The starting design was a 64-residue minibinder with two helices set against a CULT domain-containing protein from Caenorhabditis.

Target sequence: MWFLLLLACFLNVNARHVGEILCRQCGASLTRQSELINITGVDRNQLQYEYDFPLAGKTTKVHVLTNPEGHKFHVFGAKTAHLHFHGTPQSQATWYPGYKWTICLCRSCSRHMGWYFEPEKTTELDEEKKSFIGLVLENVITADYVDTLTKVPDF

Starting design: SPDPNTPAGRRELKEIARVRLKFLLRKLGRAEAKLEKSDSPKKKEKLADVRQIMAGWKKRLAKL

On the binder's first helix, R20 lay against target H17, L22 and S29, formed a salt bridge with target E20 and hydrogen-bonded to the backbone of target G27. Binder F23 touched target N14, while binder L24, K27, L28 and A31 ran along the target helix bearing A143, Y145, V146 and L149. On the second helix, binder D49, V50 and I53 met target R24, Y145 and L149, and binder W57 and R60 covered the target loop around C26 and G27.

All structures and effects described here came from computation, and none was confirmed by experiment. Each trial was compared with the parent sequence, the best design up to that point. Mutations always refer to the binder.

## Trial 1: L24I

L24I was predicted to weaken binding. The leucine, on the first helix, had rested against target A143, and the variant could not be placed reliably on the target. Isoleucine is equally hydrophobic but branches at the beta carbon, which may have suited the helix or this contact less well.

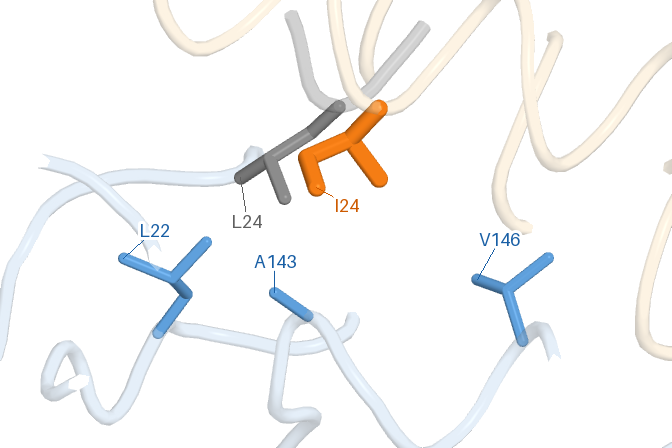
L24I near target L22, A143 and V146, with the old side chain in gray, the new one in orange and target residues in blue. Only one of the repeated predictions is pictured each time, with dashes for its possible hydrogen bonds; only those that persist from model to model count as bonds in the text.

## Trial 2: R26L/I53E

R26L/I53E scored below the parent sequence and gave no dependable model of the complex. Binder R26, on the first helix, had made no consistent contact, whereas I53 had packed against target R24 and Y145. Glutamate may have been too polar for that spot despite the nearby arginine, but the two mutations were not separated.

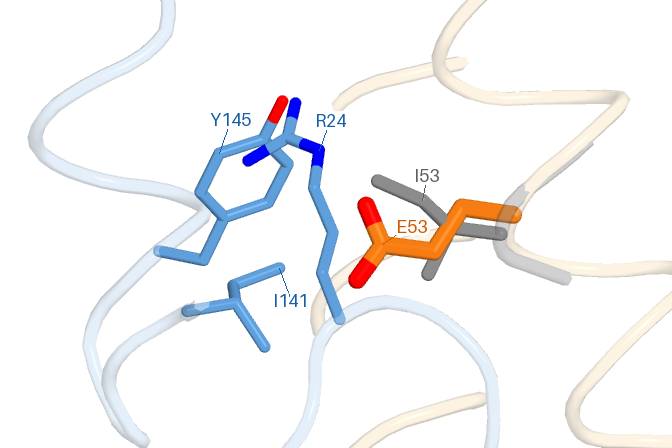
I53E, laid onto the earlier design's pose, with target R24, I141 and Y145.

## Trial 3: K46R

K46R left predicted binding about the same. The lysine, on the second helix, had only grazed target L149, while arginine packed against it and hydrogen-bonded to its backbone. These added contacts brought no clear benefit, and lysine was kept.

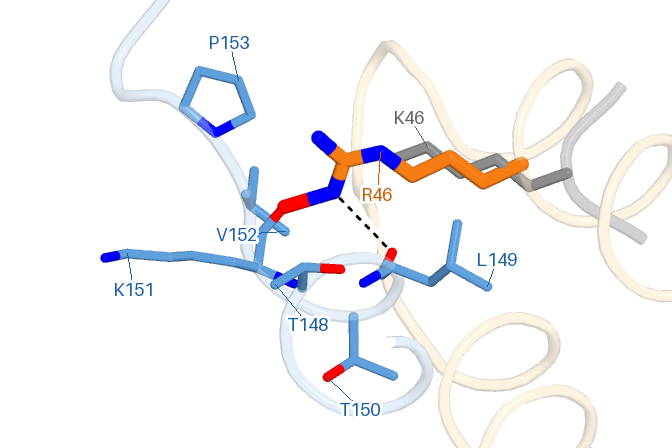
K46R beside the target stretch from T148 to P153.

## Trial 4: I53Y

The predicted effect of I53Y was negative. No reliable arrangement emerged once tyrosine replaced the isoleucine lying against target R24 and Y145. The space between those large side chains may favor a compact group over an aromatic ring.

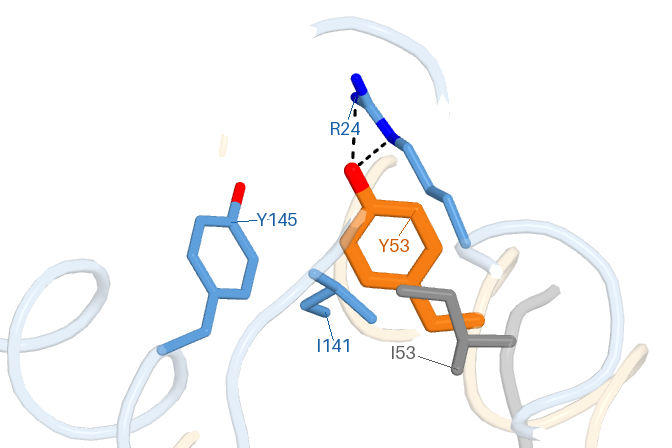
I53Y with target R24, I141 and Y145.

## Trial 5: L24V

L24V was expected to hurt, and the binder's placement became uncertain. Valine is shorter than the leucine that had reached target A143 and, like isoleucine, is beta-branched. Together, the two trials suggested that this position needed leucine's shape as well as its hydrophobicity.

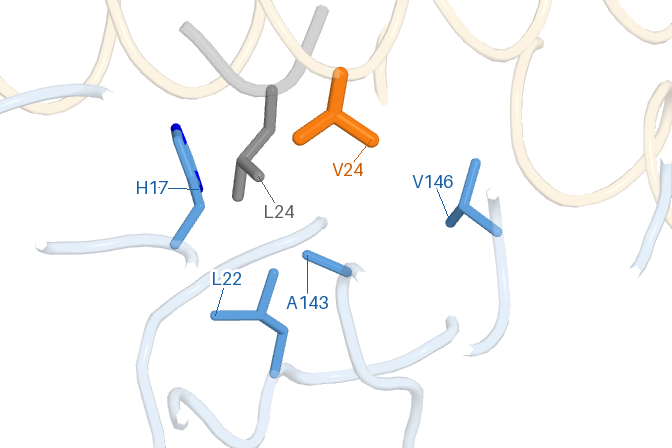
L24V with target H17, L22, A143 and V146.

## Trial 6: K27A/I53M

K27A/I53M was predicted to weaken binding, with no trustworthy pose to inspect. Alanine removed most of the side chain that had lain on target V146, and methionine put a longer, more flexible chain where isoleucine had met target R24 and Y145. Either mutation could have been responsible.

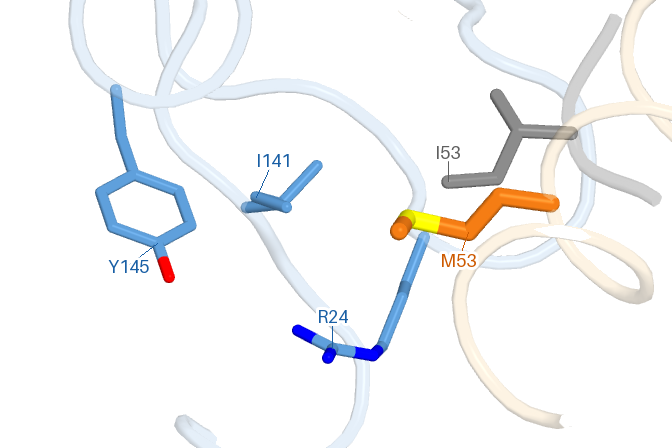
I53M with target R24, I141 and Y145.

## Trial 7: W57F

W57F scored above the parent sequence and was carried forward. Tryptophan, on the second helix, had touched target L22, C26, G27 and I141 and hydrogen-bonded to the backbone of target R24. Phenylalanine kept only the packing on C26 and G27, while binder K34 gained a contact with target T150. Glycine leaves the backbone exposed to a flat ring, and the smaller ring may have let the binder settle better, although the local contacts alone did not explain the gain.

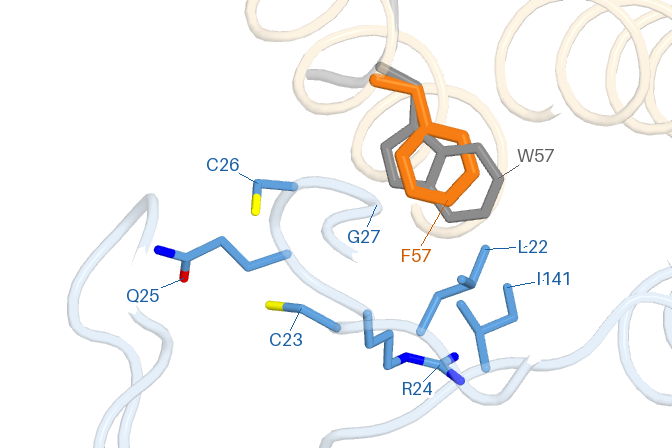
W57F with target L22 through G27 and I141.

## Trial 8: F57L

F57L was expected to hurt badly. With leucine in place of the ring on target C26 and G27, the complex could no longer be modelled with confidence. Leucine is hydrophobic but lacks a flat face, so ring shape appeared to matter on this loop.

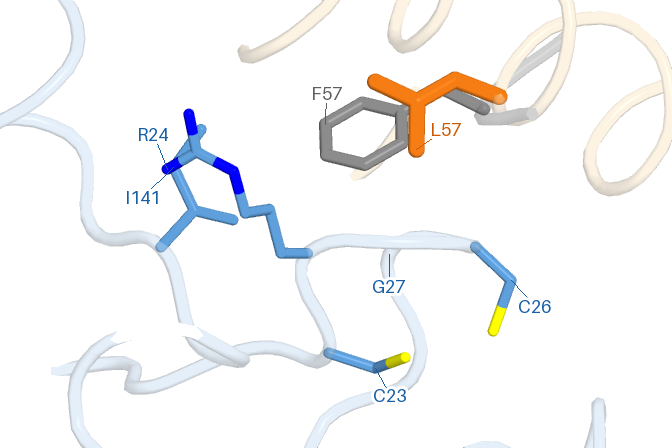
F57L, laid onto the earlier design's pose, with target C23, R24, C26, G27 and I141.

## Trial 9: K27F

The predicted effect of K27F was strongly negative, and the variant had no reliable pose. In the parent sequence, this first-helix lysine lay along target A143 and V146 and formed a salt bridge with target D147. Its hydrocarbon stem and charged tip matched that mixed surface, whereas phenylalanine offered no charge and may have been too bulky.

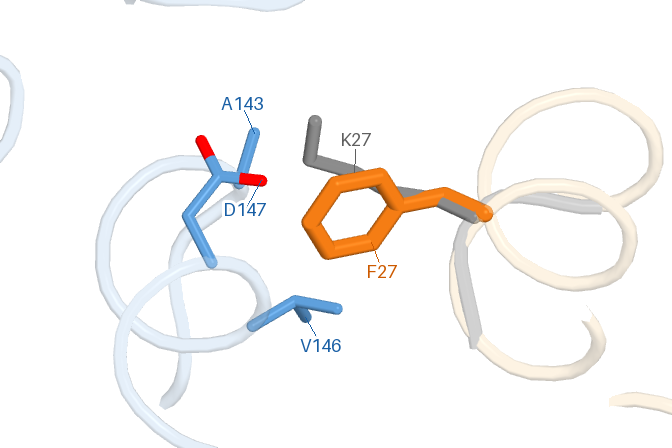
K27F, laid onto the earlier design's pose, with target A143, V146 and D147.

## Trial 10: F23Y

F23Y scored level with the parent sequence and was not retained. Both rings packed against target H17 from the first helix, and elsewhere binder D49 gained a hydrogen bond to target Y145. The added hydroxyl appeared to be tolerated without being useful.

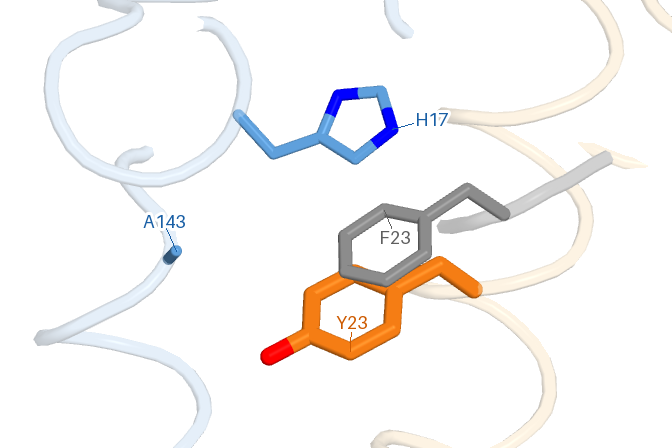
F23Y with target H17 and A143.

## Trial 11: L35I

L35I was expected neither to help nor to hurt, and leucine stayed. It had only brushed target L149 and T150 from the first helix. Isoleucine made no consistent contact, and binder K34 lost its packing on target T150, suggesting that these peripheral contacts contributed little.

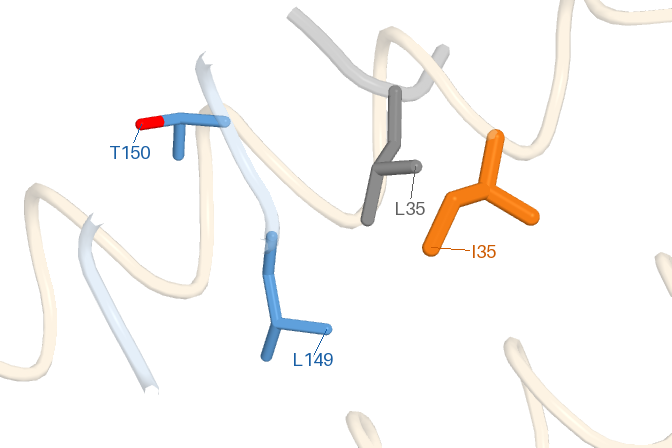
L35I with target L149 and T150.

## Trial 12: L21A

L21A was predicted to weaken binding. The leucine, on the first helix, had packed against target G27, which alanine no longer reached. The longer side chain probably helped cover the target loop, and it may also have supported packing between the binder's helices.

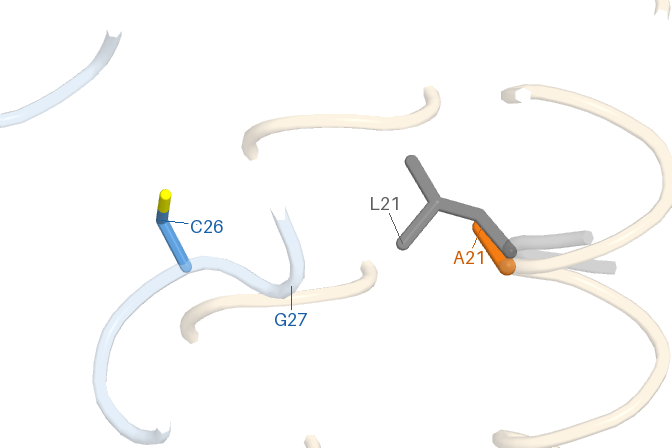
L21A with target C26 and G27.

## Trial 13: F57R

F57R scored far below the parent sequence, and no convincing placement was found. Arginine put a flexible, charged chain where phenylalanine had covered target C26 and G27. As with leucine, the result suggested that this uncharged patch favored an aromatic ring.

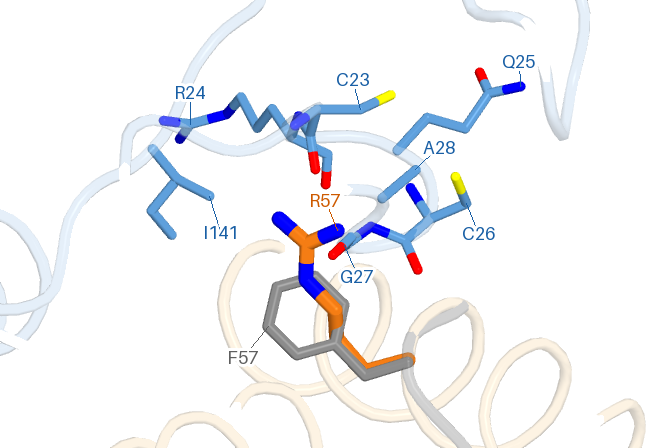
F57R, laid onto the earlier design's pose, with target C23 through A28 and I141.

## Trial 14: K46P/F57W

For K46P/F57W, the predicted effect was negative. Proline packed on target F155, where lysine had only skimmed target L149 and K151. Tryptophan kept the contacts with target C26 and G27, added target I141 and restored its hydrogen bond to the backbone of target R24. Elsewhere, binder A31 reached target T150 and binder K42 reached target F155, but binder I53 lost target I141.

Tryptophan had already fared worse than phenylalanine in trial 7, so the reversion probably contributed. Proline can distort a helix, but its share was not isolated.

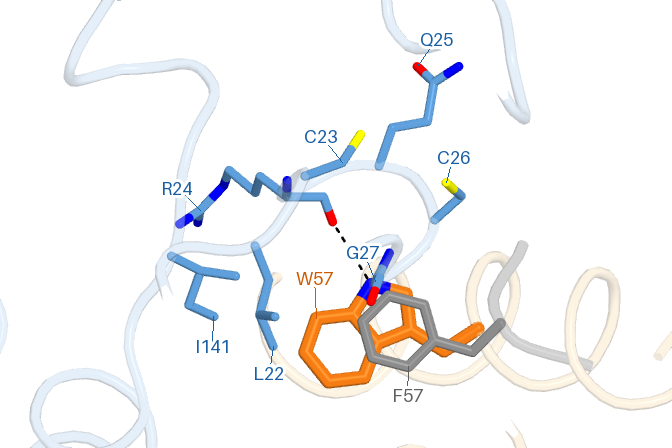
F57W with target L22 through G27 and I141.

## Trial 15: I16E/L35F

I16E/L35F was predicted to strengthen binding and became the parent sequence. Both mutations lay on the first helix. Binder I16 had made no consistent contact, while glutamate formed a salt bridge with target R16. At position 35, phenylalanine turned a glancing contact into packing on target L149 and D154.

Binder A31 also packed on target L149, and binder K34 hydrogen-bonded to the backbones of target L149 and V152. This trial alone could not divide the credit between the new charge and the larger side chain.

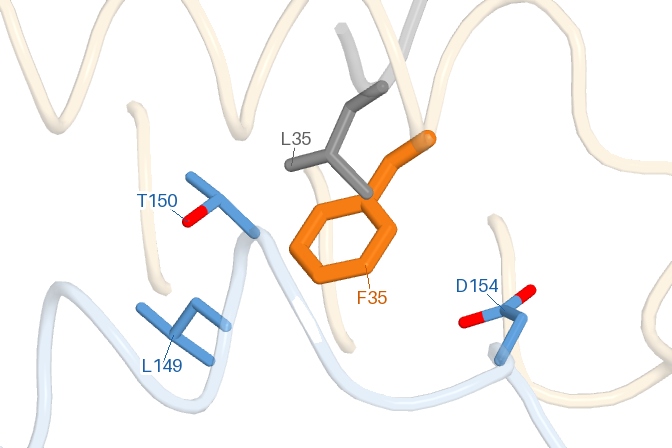
L35F with target L149, T150 and D154.

## Trial 16: F35V

F35V scored below the new parent sequence. Valine scarcely reached target L149 and lost the packing on target D154. Both backbone hydrogen bonds from binder K34 disappeared, as did one between binder S38 and target D154, although binder R20 regained its salt bridge with target E20. A large ring at position 35 seemed to hold this end of the interface better than a short side chain.

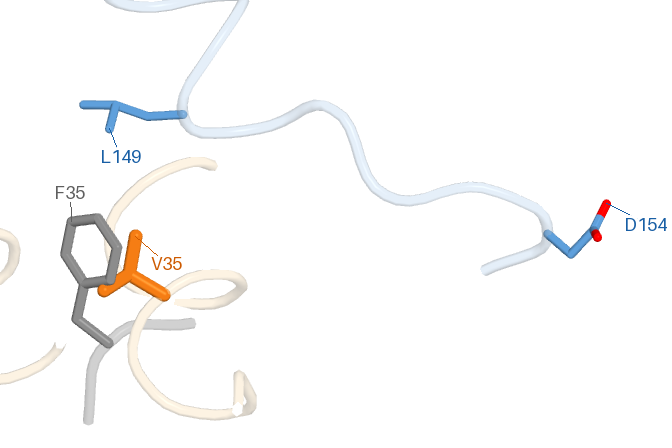
F35V with target L149 and D154.

## Trial 17: E16Q

The predicted effect of E16Q was negligible, and glutamate was kept. Neutral glutamine lost the salt bridge with target R16 and made no consistent contact. Binder K34 also lost its hydrogen bond to target L149, and binder F35 and S38 lost their contacts with target D154. These interactions therefore appeared dispensable, which pointed to F35 packing on target L149 as the likelier source of the gain in trial 15.

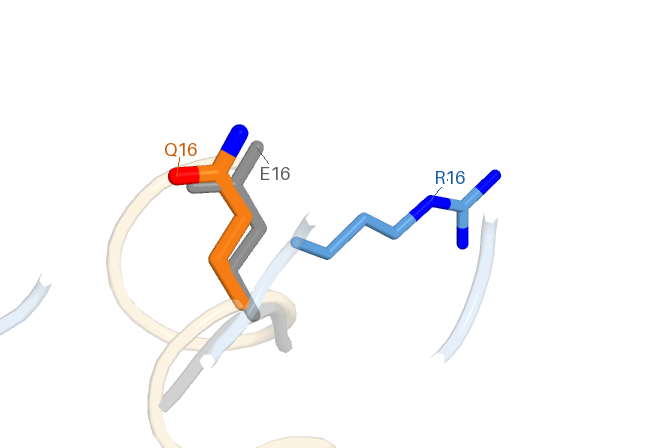
E16Q with target R16.

## Trial 18: R20F

R20F was predicted to strengthen binding greatly and was adopted. In the parent sequence, this first-helix arginine had lain against target H17, E20 and L22, whereas phenylalanine packed on target H17 and V18. Binder E16 gained packing on target V13 and a hydrogen bond to target H17, and binder F57 reached target I141. Binder L21 lost its contact with target G27, and binder F23 lost its contact with target H17. The ring probably suited the histidine and valine surface better than a flexible, charged chain did.

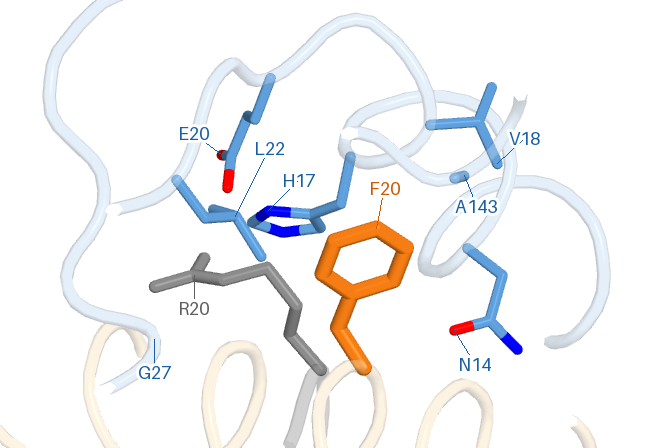
R20F with target N14, H17, V18, E20, L22, G27 and A143.

## Final design

The best design carried I16E/R20F/L35F/W57F. It scored far above the starting design, and its interface was predicted with confidence.

Final sequence: SPDPNTPAGRRELKEEARVFLKFLLRKLGRAEAKFEKSDSPKKKEKLADVRQIMAGFKKRLAKL

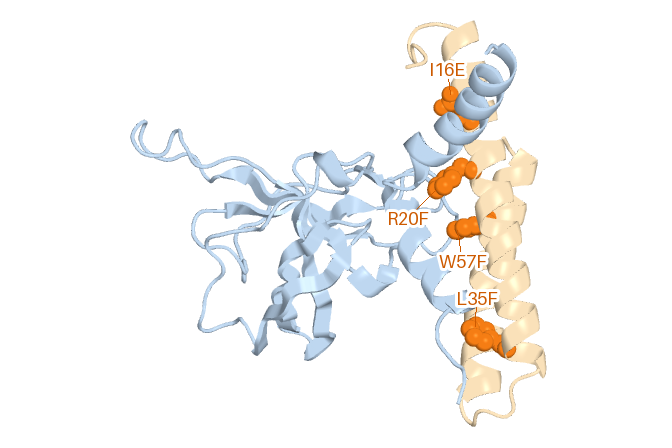
The final complex, with the target in pale blue, the binder in pale orange and side chains that differ from the start as orange spheres.

## What the target favored

The predictions favored phenylalanine at three separate sites: binder position 20 against target H17 and V18, position 57 over target C26 and G27, and position 35 against target L149. Between them, they favored leucine at binder position 24 facing target A143, isoleucine at 53 beside target R24 and I141, and lysine at 27 lying on target V146 and pairing with target D147. Leucine at binder position 21 was preferred to alanine, although its target contact was absent from the final model.

Polar contacts at the edges appeared less decisive. Glutamine served about as well as glutamate at binder position 16, as did arginine for lysine at 46 and tyrosine for phenylalanine at 23.

The predictions argued most strongly against leucine or arginine at binder position 57 and phenylalanine at 27. They also disfavored tryptophan at 57, beta-branched residues at 24, tyrosine at 53, and valine in place of the ring at 35. Overall, a side chain shaped to its patch of the target appeared to matter more than added bulk or an extra hydrogen bond.